The target is thioredoxin: MSKVVHYAGEDFQTETLVQNGVTLVDFFATWCGPCQMLGPVLDELSNSADYKIVKVDVDQANELAVQFGVRSVPTMVIFKDGQPVETLVGFMTQDEIDKKVQAYK

The starting binder is a nanobody, numbered straight along its chain rather than by an antibody scheme: DVQLVESGGGLVHPGGSLRLSCAASGRTISTFVMGWFRQAPGKDREFVAAIGPRRGFTYYADSVQGRFTISRDNDKNSVYLQMNSLKPEDTAVYYCAAQTKPEDFTDPGNIDYWGRGTQVTVSS

The predicted pose of the binder on its target:
Amino acid sequence: MSKVVHYAGEDFQTETLVQNGVTLVDFFATWCGPCQMLGPVLDELSNSADYKIVKVDVDQANELAVQFGVRSVPTMVIFKDGQPVETLVGFMTQDEIDKKVQAYK
Amino acid sequence: DVQLVESGGGLVHPGGSLRLSCAASGRTISTFVMGWFRQAPGKDREFVAAIGPRRGFTYYADSVQGRFTISRDNDKNSVYLQMNSLKPEDTAVYYCAAQTKPEDFTDPGNIDYWGRGTQVTVSS
């Protein structure tokens, strides 16, 4: 069962999603093939990860994506205690993603 | 009810640059996913780049990442492809493509409108 949080525009920038600990935020678009391939990777990672995983649809929450300098999809941003600390552009494997995120725990 | 007309193709030497333009008429394209495909002789039409509606988030084929830049100008109802560091393997007819309903853009079957194409030839 996936523990990925799907950000909805009506939540109006719920910063509590990223304020404490480490959170991985995936910015994606429905028309983006690699974004679709990344979805199952993040679902599986969410079951074993000791950090939060959030997905943001850039076409529904474009102000949030722009706020964090996202210009292409897929792009993941690692947050630590509410601050963006690293940006990962493009598709990555589960092990590659986890290795990057664990560096900030 | 959308017509797409490409321009800007031509012959360039390896390492050179070209800027392709795609002018749309019939309907405003600001809400469409727009992009470019290319077709080399004897090969299938392949995805090059896509740009999303409104703010224009982008996605590129691995073979062109870092060398090509897609952009849009919604006031001019146009899409552009800046091609830098061109290689002989970039030689192809380049097609502008439009998708009204967001779906995997890399699949040509999901494209609603095609341009006529413009030839790009990279040769020494």

Nothing here was measured: every structure and outcome is a computer prediction.

Would ordering p.Phe105Pro give me a better binder than I have now? Phe105, in the nanobody's CDR3 loop, makes a backbone-to-backbone hydrogen bond with the target's Trp31. The prediction says no, a far worse one, with no reliable binding pose. Proline lacks a backbone NH and restricts the chain's shape, either of which could undo that bond. The starting design remains the template, the best so far and the base for the next swap.

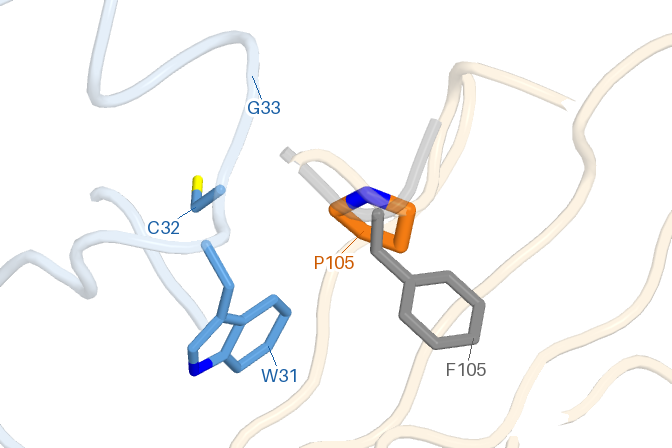
p.Phe105Pro beside the target's Trp31, Cys32 and Gly33, with the old side chain gray, the new one orange and target residues blue. Throughout, dashed lines are the polar contacts of just the one model drawn; some don't hold up in repeat predictions, and the text doesn't count them.

Is p.Gly56Ser/p.Phe57Leu/p.Gln99Ser bad news for binding? In CDR2, Gly56 has no lasting contact, while Phe57 rests against the target's Val58, Asn62, Ala65, Val70 and Arg71. Gln99 in CDR3 grazes the target's Trp31. Yes, predicted binding suffers badly, and the model cannot place the nanobody with confidence. Losing the broad phenylalanine ring is one suspect, but the three swaps cannot be separated.

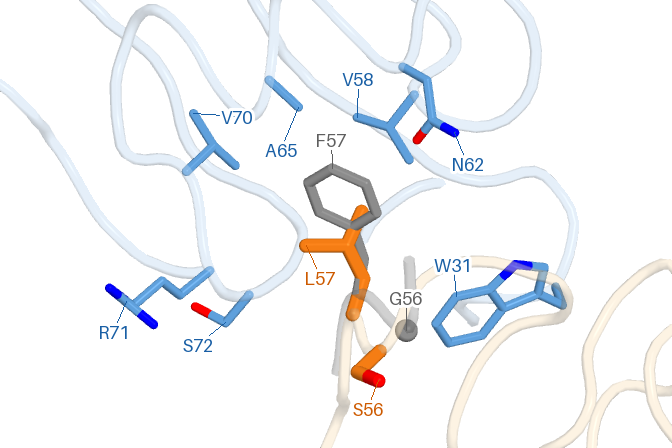
p.Phe57Leu and p.Gly56Ser, with target residues including Val58, Asn62, Val70 and Arg71.

Does p.Thr58Ile disrupt association with the target? Thr58 in CDR2 pairs its backbone with those of the target's Arg71 and Val73. No, the model has it promoting association. Ile58 keeps the hydrogen bonds and adds packing against the target's Ser72. Both side chains are beta-branched and suit an extended backbone, so isoleucine probably preserves the pairing while offering more nonpolar surface. This becomes the template.

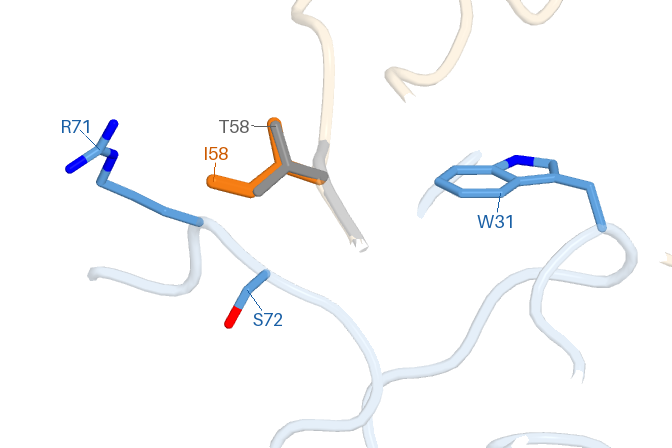
p.Thr58Ile with the target's Trp31, Arg71 and Ser72.

Would p.Lys101Arg be preferred over the template? Lys101 sits in CDR3 without a steady hold on the target. No, neither is predicted to bind appreciably better. Arginine finds no partner either, and exchanging positive charges away from the contact surface presumably changes little. Lys101 stays.

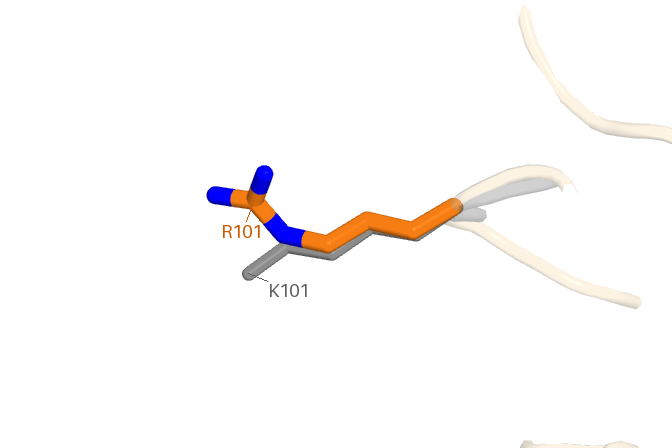
p.Lys101Arg, with no target residue near enough to draw.

Would ordering p.Tyr59Leu/p.Asp104Val/p.Thr106Glu get me a better binder? Tyr59 in CDR2 leans on the target's Pro34. In CDR3, Asp104 brushes the target's Thr30, Trp31 and Gly33, and Thr106 makes no consistent contact. Yes, a better binder is predicted.

Leu59 packs against the target's Trp31 and Cys32 as well as Pro34, Val104 stays peripheral while adding a light touch on Gln36, and Glu106 hydrogen-bonds to the backbone of Gly33. Leucine plausibly suits this nonpolar active-site patch, and a carboxylate is a good partner for backbone NH groups at the start of a helix. This round cannot divide the credit, and all three swaps enter the template.

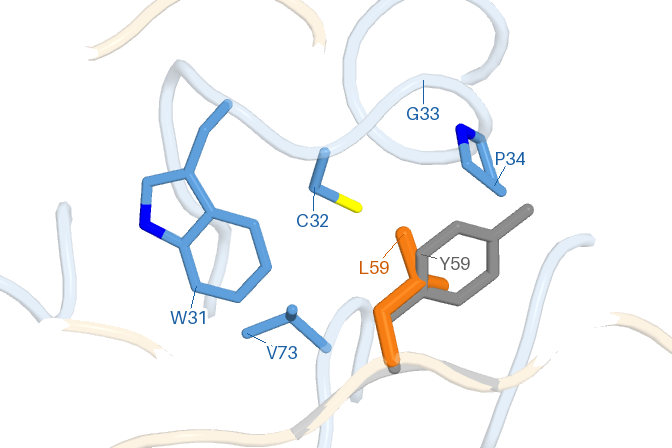
p.Tyr59Leu with the target's Trp31, Cys32, Gly33, Pro34 and Val73.

Does p.Ile51Arg/p.Leu59Met/p.Glu106Thr spell trouble for binding? Ile51 in CDR2 skims the target's Trp31, Leu59 covers Trp31, Cys32 and Pro34, and Glu106 bonds to Gly33. Yes, computed binding drops sharply. Arg51 still only skims Trp31, Met59 misses Pro34, and Thr106 loses the hydrogen bond. The nanobody's Phe57 gains the target's Ser72 and Val73, apparently too little compensation. The lost contacts may be responsible, as may a charge at the formerly nonpolar position 51.

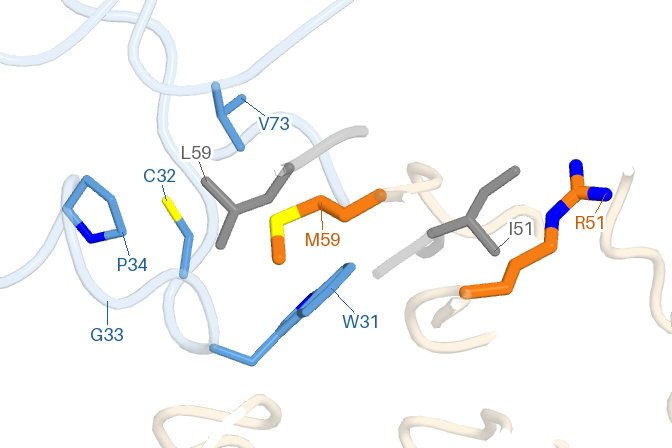
p.Leu59Met and p.Ile51Arg, with the target's Trp31 through Pro34 and Val73.

Does p.Gly52Glu disrupt association? Gly52 in CDR2 lies just within reach of the target's Trp31. Yes, association is severely disrupted in the model, which settles on no dependable pose. There may be no room for a side chain here, and the target's nearby Asp59 could also repel a glutamate.

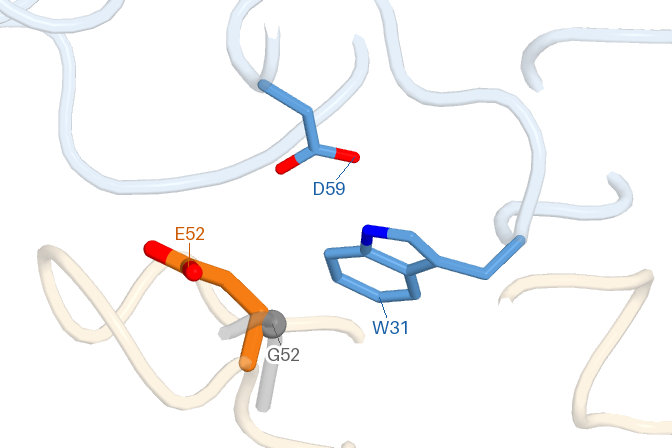
p.Gly52Glu with the target's Trp31 and Asp59.

Would p.Arg55Val beat the template at engaging thioredoxin? In the current template, Arg55 in CDR2 forms a salt bridge with the target's Glu63. Yes, the variant is predicted to bind better. Val55 gives up the bridge and packs against the target's Asn62. Exposed salt bridges often earn little because water competes for both charges, and a compact valine may cost less to hold in place than a flexible arginine. Val55 joins the template.

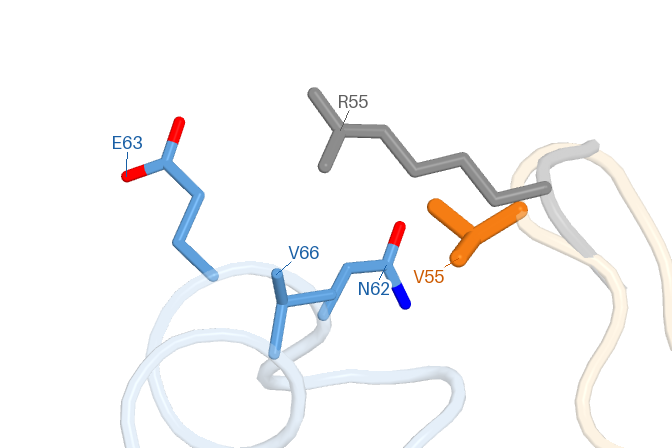
p.Arg55Val with the target's Asn62, Glu63 and Val66.

Would I get a better binder by ordering p.Gly52Tyr? The template's Gly52 has only its slight contact with the target's Trp31. No, a much worse one is expected, and no convincing pose emerges. Tyrosine is uncharged, so its poor showing suggests a problem of space or backbone shape beyond any repulsion.

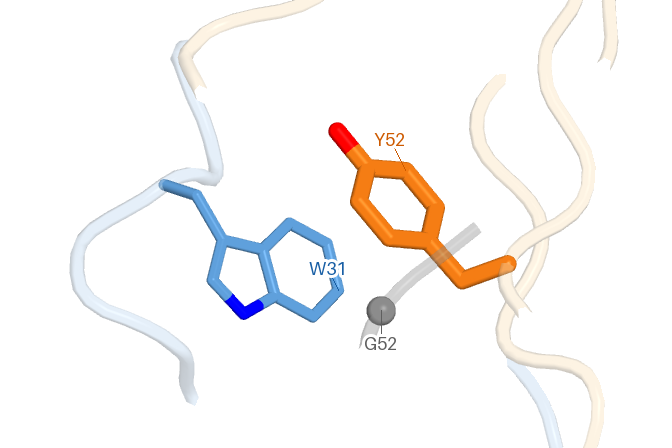
p.Gly52Tyr beside the target's Trp31.

Is p.Val55Arg/p.Ile58Pro/p.Leu59Tyr bad news for binding? Val55 sits against the target's Asn62, Ile58 pairs with the Arg71 and Val73 backbones, and Leu59 covers Trp31, Cys32 and Pro34. Yes, modelled binding suffers heavily.

Arg55 hardly reaches the target's Asn62, and the nanobody's Phe57 trades that residue for Ser72. Tyr59 keeps leucine's partners and adds Val73, but Pro58 only brushes the target's Arg71, Ser72 and Val73. Proline cannot donate a backbone hydrogen bond, making the lost pairing a likely cause, though the other swaps may contribute.

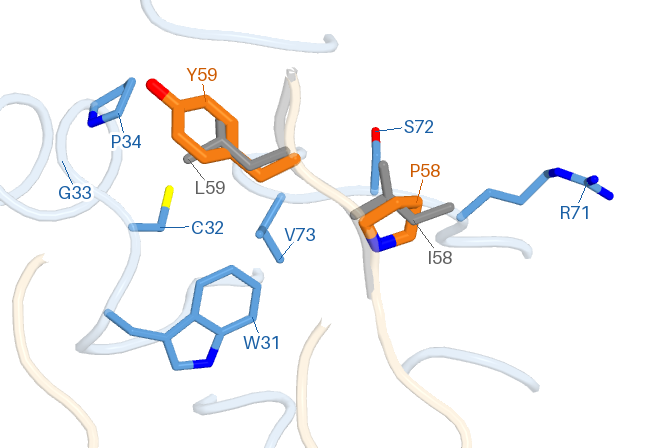
p.Leu59Tyr and p.Ile58Pro, with the target's Trp31 through Pro34 and Arg71 through Val73.

Does p.Glu103Ile get in the way of association? Glu103 in CDR3 lightly touches the target's Thr30 and Trp31. Yes, predicted association is badly disrupted, leaving no trustworthy pose. Such faint contacts do not explain so large an effect; perhaps glutamate helps shape the loop.

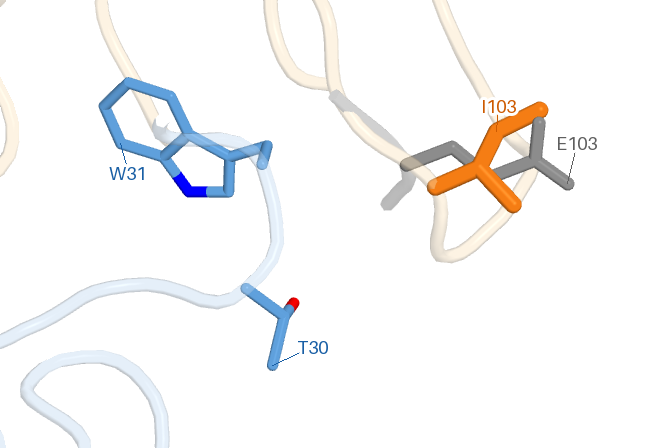
p.Glu103Ile laid onto the earlier design's pose, with the target's Thr30 and Trp31.

Would p.Ala50Val/p.Gly56Tyr/p.Glu103Asp be preferred over the template? Ala50 in CDR2 packs against the target's Trp31, Gly56 now grazes Arg71, and Glu103 grazes Thr30 and Trp31. No, the template is predicted to bind far better.

The new residues keep the same partners, but their neighbors shift. The nanobody's Pro53, Phe57 and Leu59 let go of the target's Asp59, Asn62 and Trp31, respectively, while its Arg54, Val55 and Phe57 pick up Asp59, Val66 and Trp31. Added bulk may be pushing CDR2 out of position, although no single swap can be blamed.

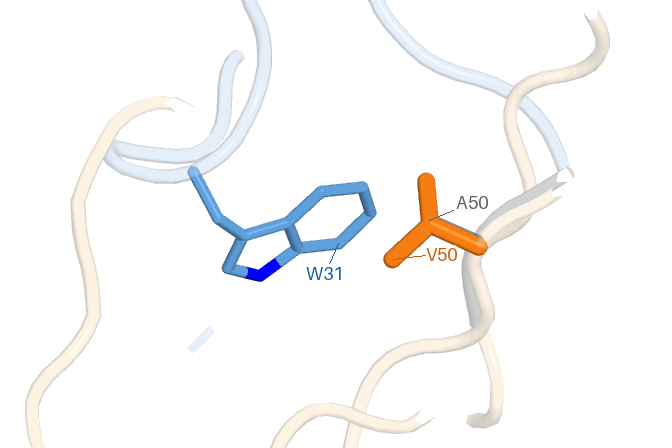
p.Ala50Val beside the target's Trp31.

Would ordering p.Gly52Leu improve on the binder I have? Gly52 still sits at the edge of the target's Trp31. No, the computed result is far worse, with no pose the model is sure of. Leucine normally packs well against tryptophan, so this again suggests a site with little room.

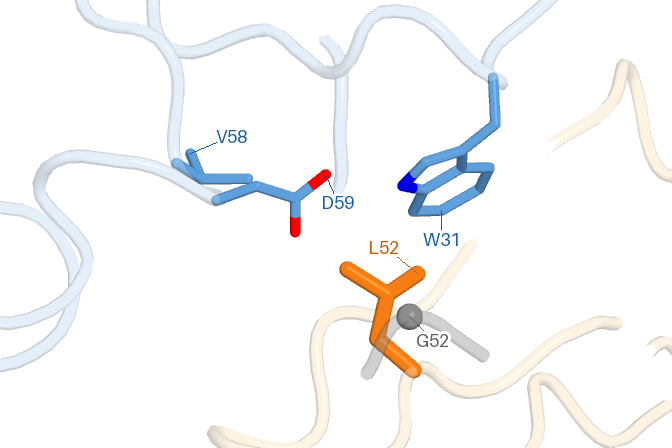
p.Gly52Leu with the target's Trp31, Val58 and Asp59.

Is p.Phe57Val/p.Ile58Val/p.Gln99Leu bad news for binding? Phe57 spans the target's Val58, Asn62, Ala65, Val70 and Arg71, Ile58 provides the backbone pairing, and Gln99 brushes Trp31. No, the news is neutral: predicted binding is about the same.

Val57 packs on the target's Trp31, Val58, Arg71, Ser72 and Val73. The nanobody's own Val58 keeps the pairing and contacts Ser72, Leu99 remains marginal, and Pro102 loses its packing on Trp31. Gains and losses seem to cancel, so the ring at 57 is replaceable, at least in this combination. The template is unchanged.

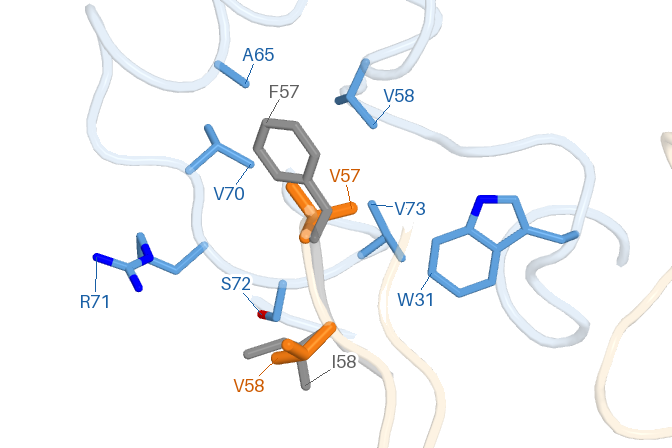
p.Phe57Val and p.Ile58Val, with target residues including Trp31, Val58 and Arg71 through Val73.

Does p.Leu59Phe disrupt association? Leu59 nestles against the target's Trp31, Cys32 and Pro34. Yes, the model shows plainly weaker association. Phe59 retains only Pro34, like the starting tyrosine. With this position changed alone, the result suggests that branched leucine fits the patch better than a flat ring does.

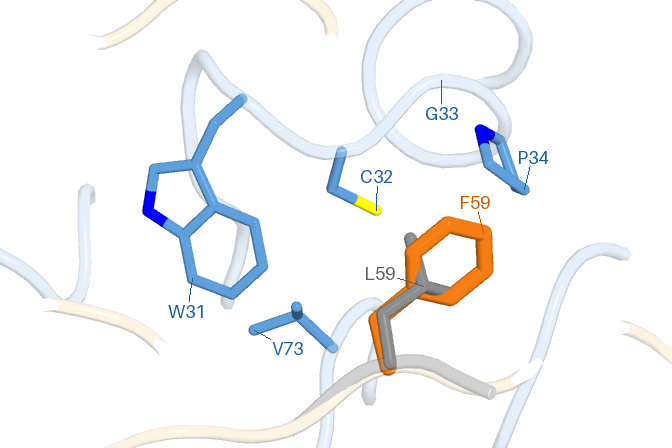
p.Leu59Phe with the target's Trp31 through Pro34 and Val73.

Would p.Gly52Asn/p.Leu59Phe/p.Phe105Trp engage the target better than the template? All three original residues meet the target's Trp31: Gly52 faintly, Leu59 by packing that extends to Cys32 and Pro34, and Phe105 through its backbone. No, the template is the far better predicted binder, and the variant has no credible pose. Phe59 alone did less harm, so Asn52, Trp105 or both probably add to the damage.

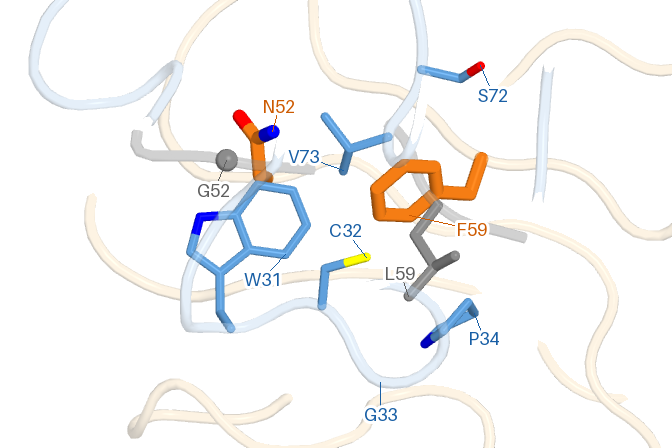
p.Leu59Phe and p.Gly52Asn, with the target's Trp31 through Pro34, Ser72 and Val73.

Would ordering p.Phe57Glu give me a better binder? Phe57 fills the largely nonpolar area formed by the target's Val58, Asn62, Ala65, Val70 and Arg71. No, the prediction is much worse.

Glu57 packs on the target's Trp31 and Val58 but brings its negative charge close to Asp59. The nanobody's Ile58 loses its backbone bond to Arg71, and Pro53 leaves Asp59. Its Arg54 now packs on the target's Asn62, while Val55 moves its packing to Val66 and forms a backbone hydrogen bond with Asn62. Repulsion and the cost of burying a charge likely outweigh these new contacts.

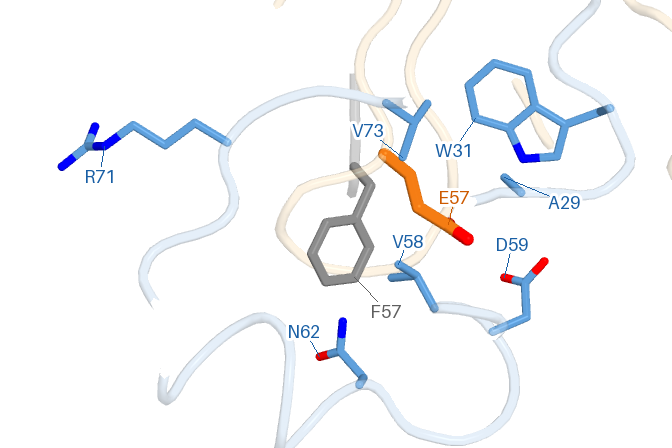
p.Phe57Glu with target residues including Trp31, Val58, Asp59 and Arg71.

Is p.Gly52Lys bad news for binding? Gly52 offers just its glancing contact with the target's Trp31. Yes, predicted binding falls steeply. Lys52 does pack on Trp31 and form a salt bridge with the target's Asp59, and the nanobody's Phe57 gains Trp31, but Pro53 loses its packing on Asp59. Even a complementary charge seems unable to pay for fitting a side chain here.

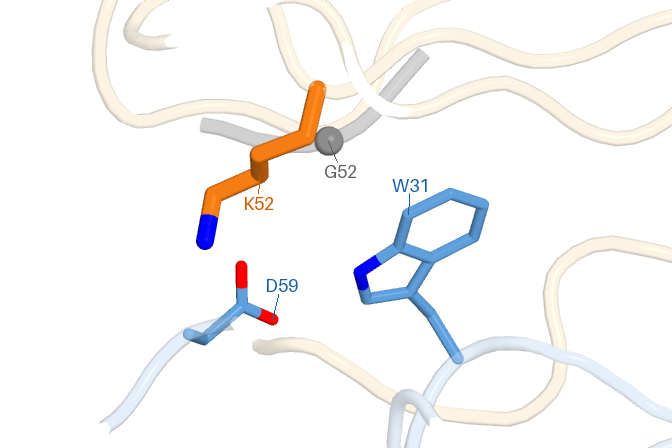
p.Gly52Lys with the target's Trp31 and Asp59.

The best design overall carries p.Arg55Val/p.Thr58Ile/p.Tyr59Leu/p.Asp104Val/p.Thr106Glu. It is predicted to bind far better than the start, with a confidently modelled interface.

Its sequence is: DVQLVESGGGLVHPGGSLRLSCAASGRTISTFVMGWFRQAPGKDREFVAAIGPRVGFILYADSVQGRFTISRDNDKNSVYLQMNSLKPEDTAVYYCAAQTKPEVFEDPGNIDYWGRGTQVTVSS

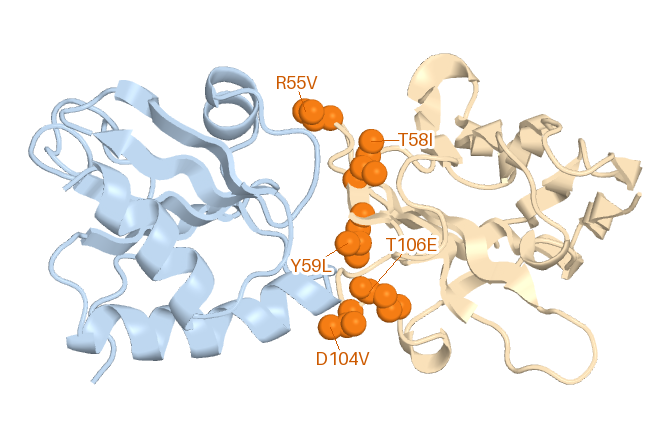
The final complex, with thioredoxin pale blue, the nanobody pale orange and side chains that differ from the start as orange spheres.

The predictions favor a binder that surrounds thioredoxin's Trp31 with nonpolar residues, here Val33, Ala50, Leu59 and Pro102, and bonds to its backbone through Phe105. Leucine at 59 also covers the target's Cys32 and Pro34. Glu106 adds a hydrogen bond to the target's Gly33, though its benefit, like that of Val104, was never isolated.

Along CDR2, the predictions favor Pro53 against the target's Asp59, a compact valine at 55 against Asn62, and a hydrophobic residue at 57 beside the target's Val58. Position 58 does well with a nonpolar, beta-branched residue whose backbone pairs with the target's Arg71 and Val73.

They argue against proline where the backbone makes hydrogen bonds, at 58 and 105, as well as negative charge at 57, phenylalanine at 59 and isoleucine in place of Glu103. Most consistently, they favor keeping glycine at 52, where every side chain tried came with much weaker predicted binding.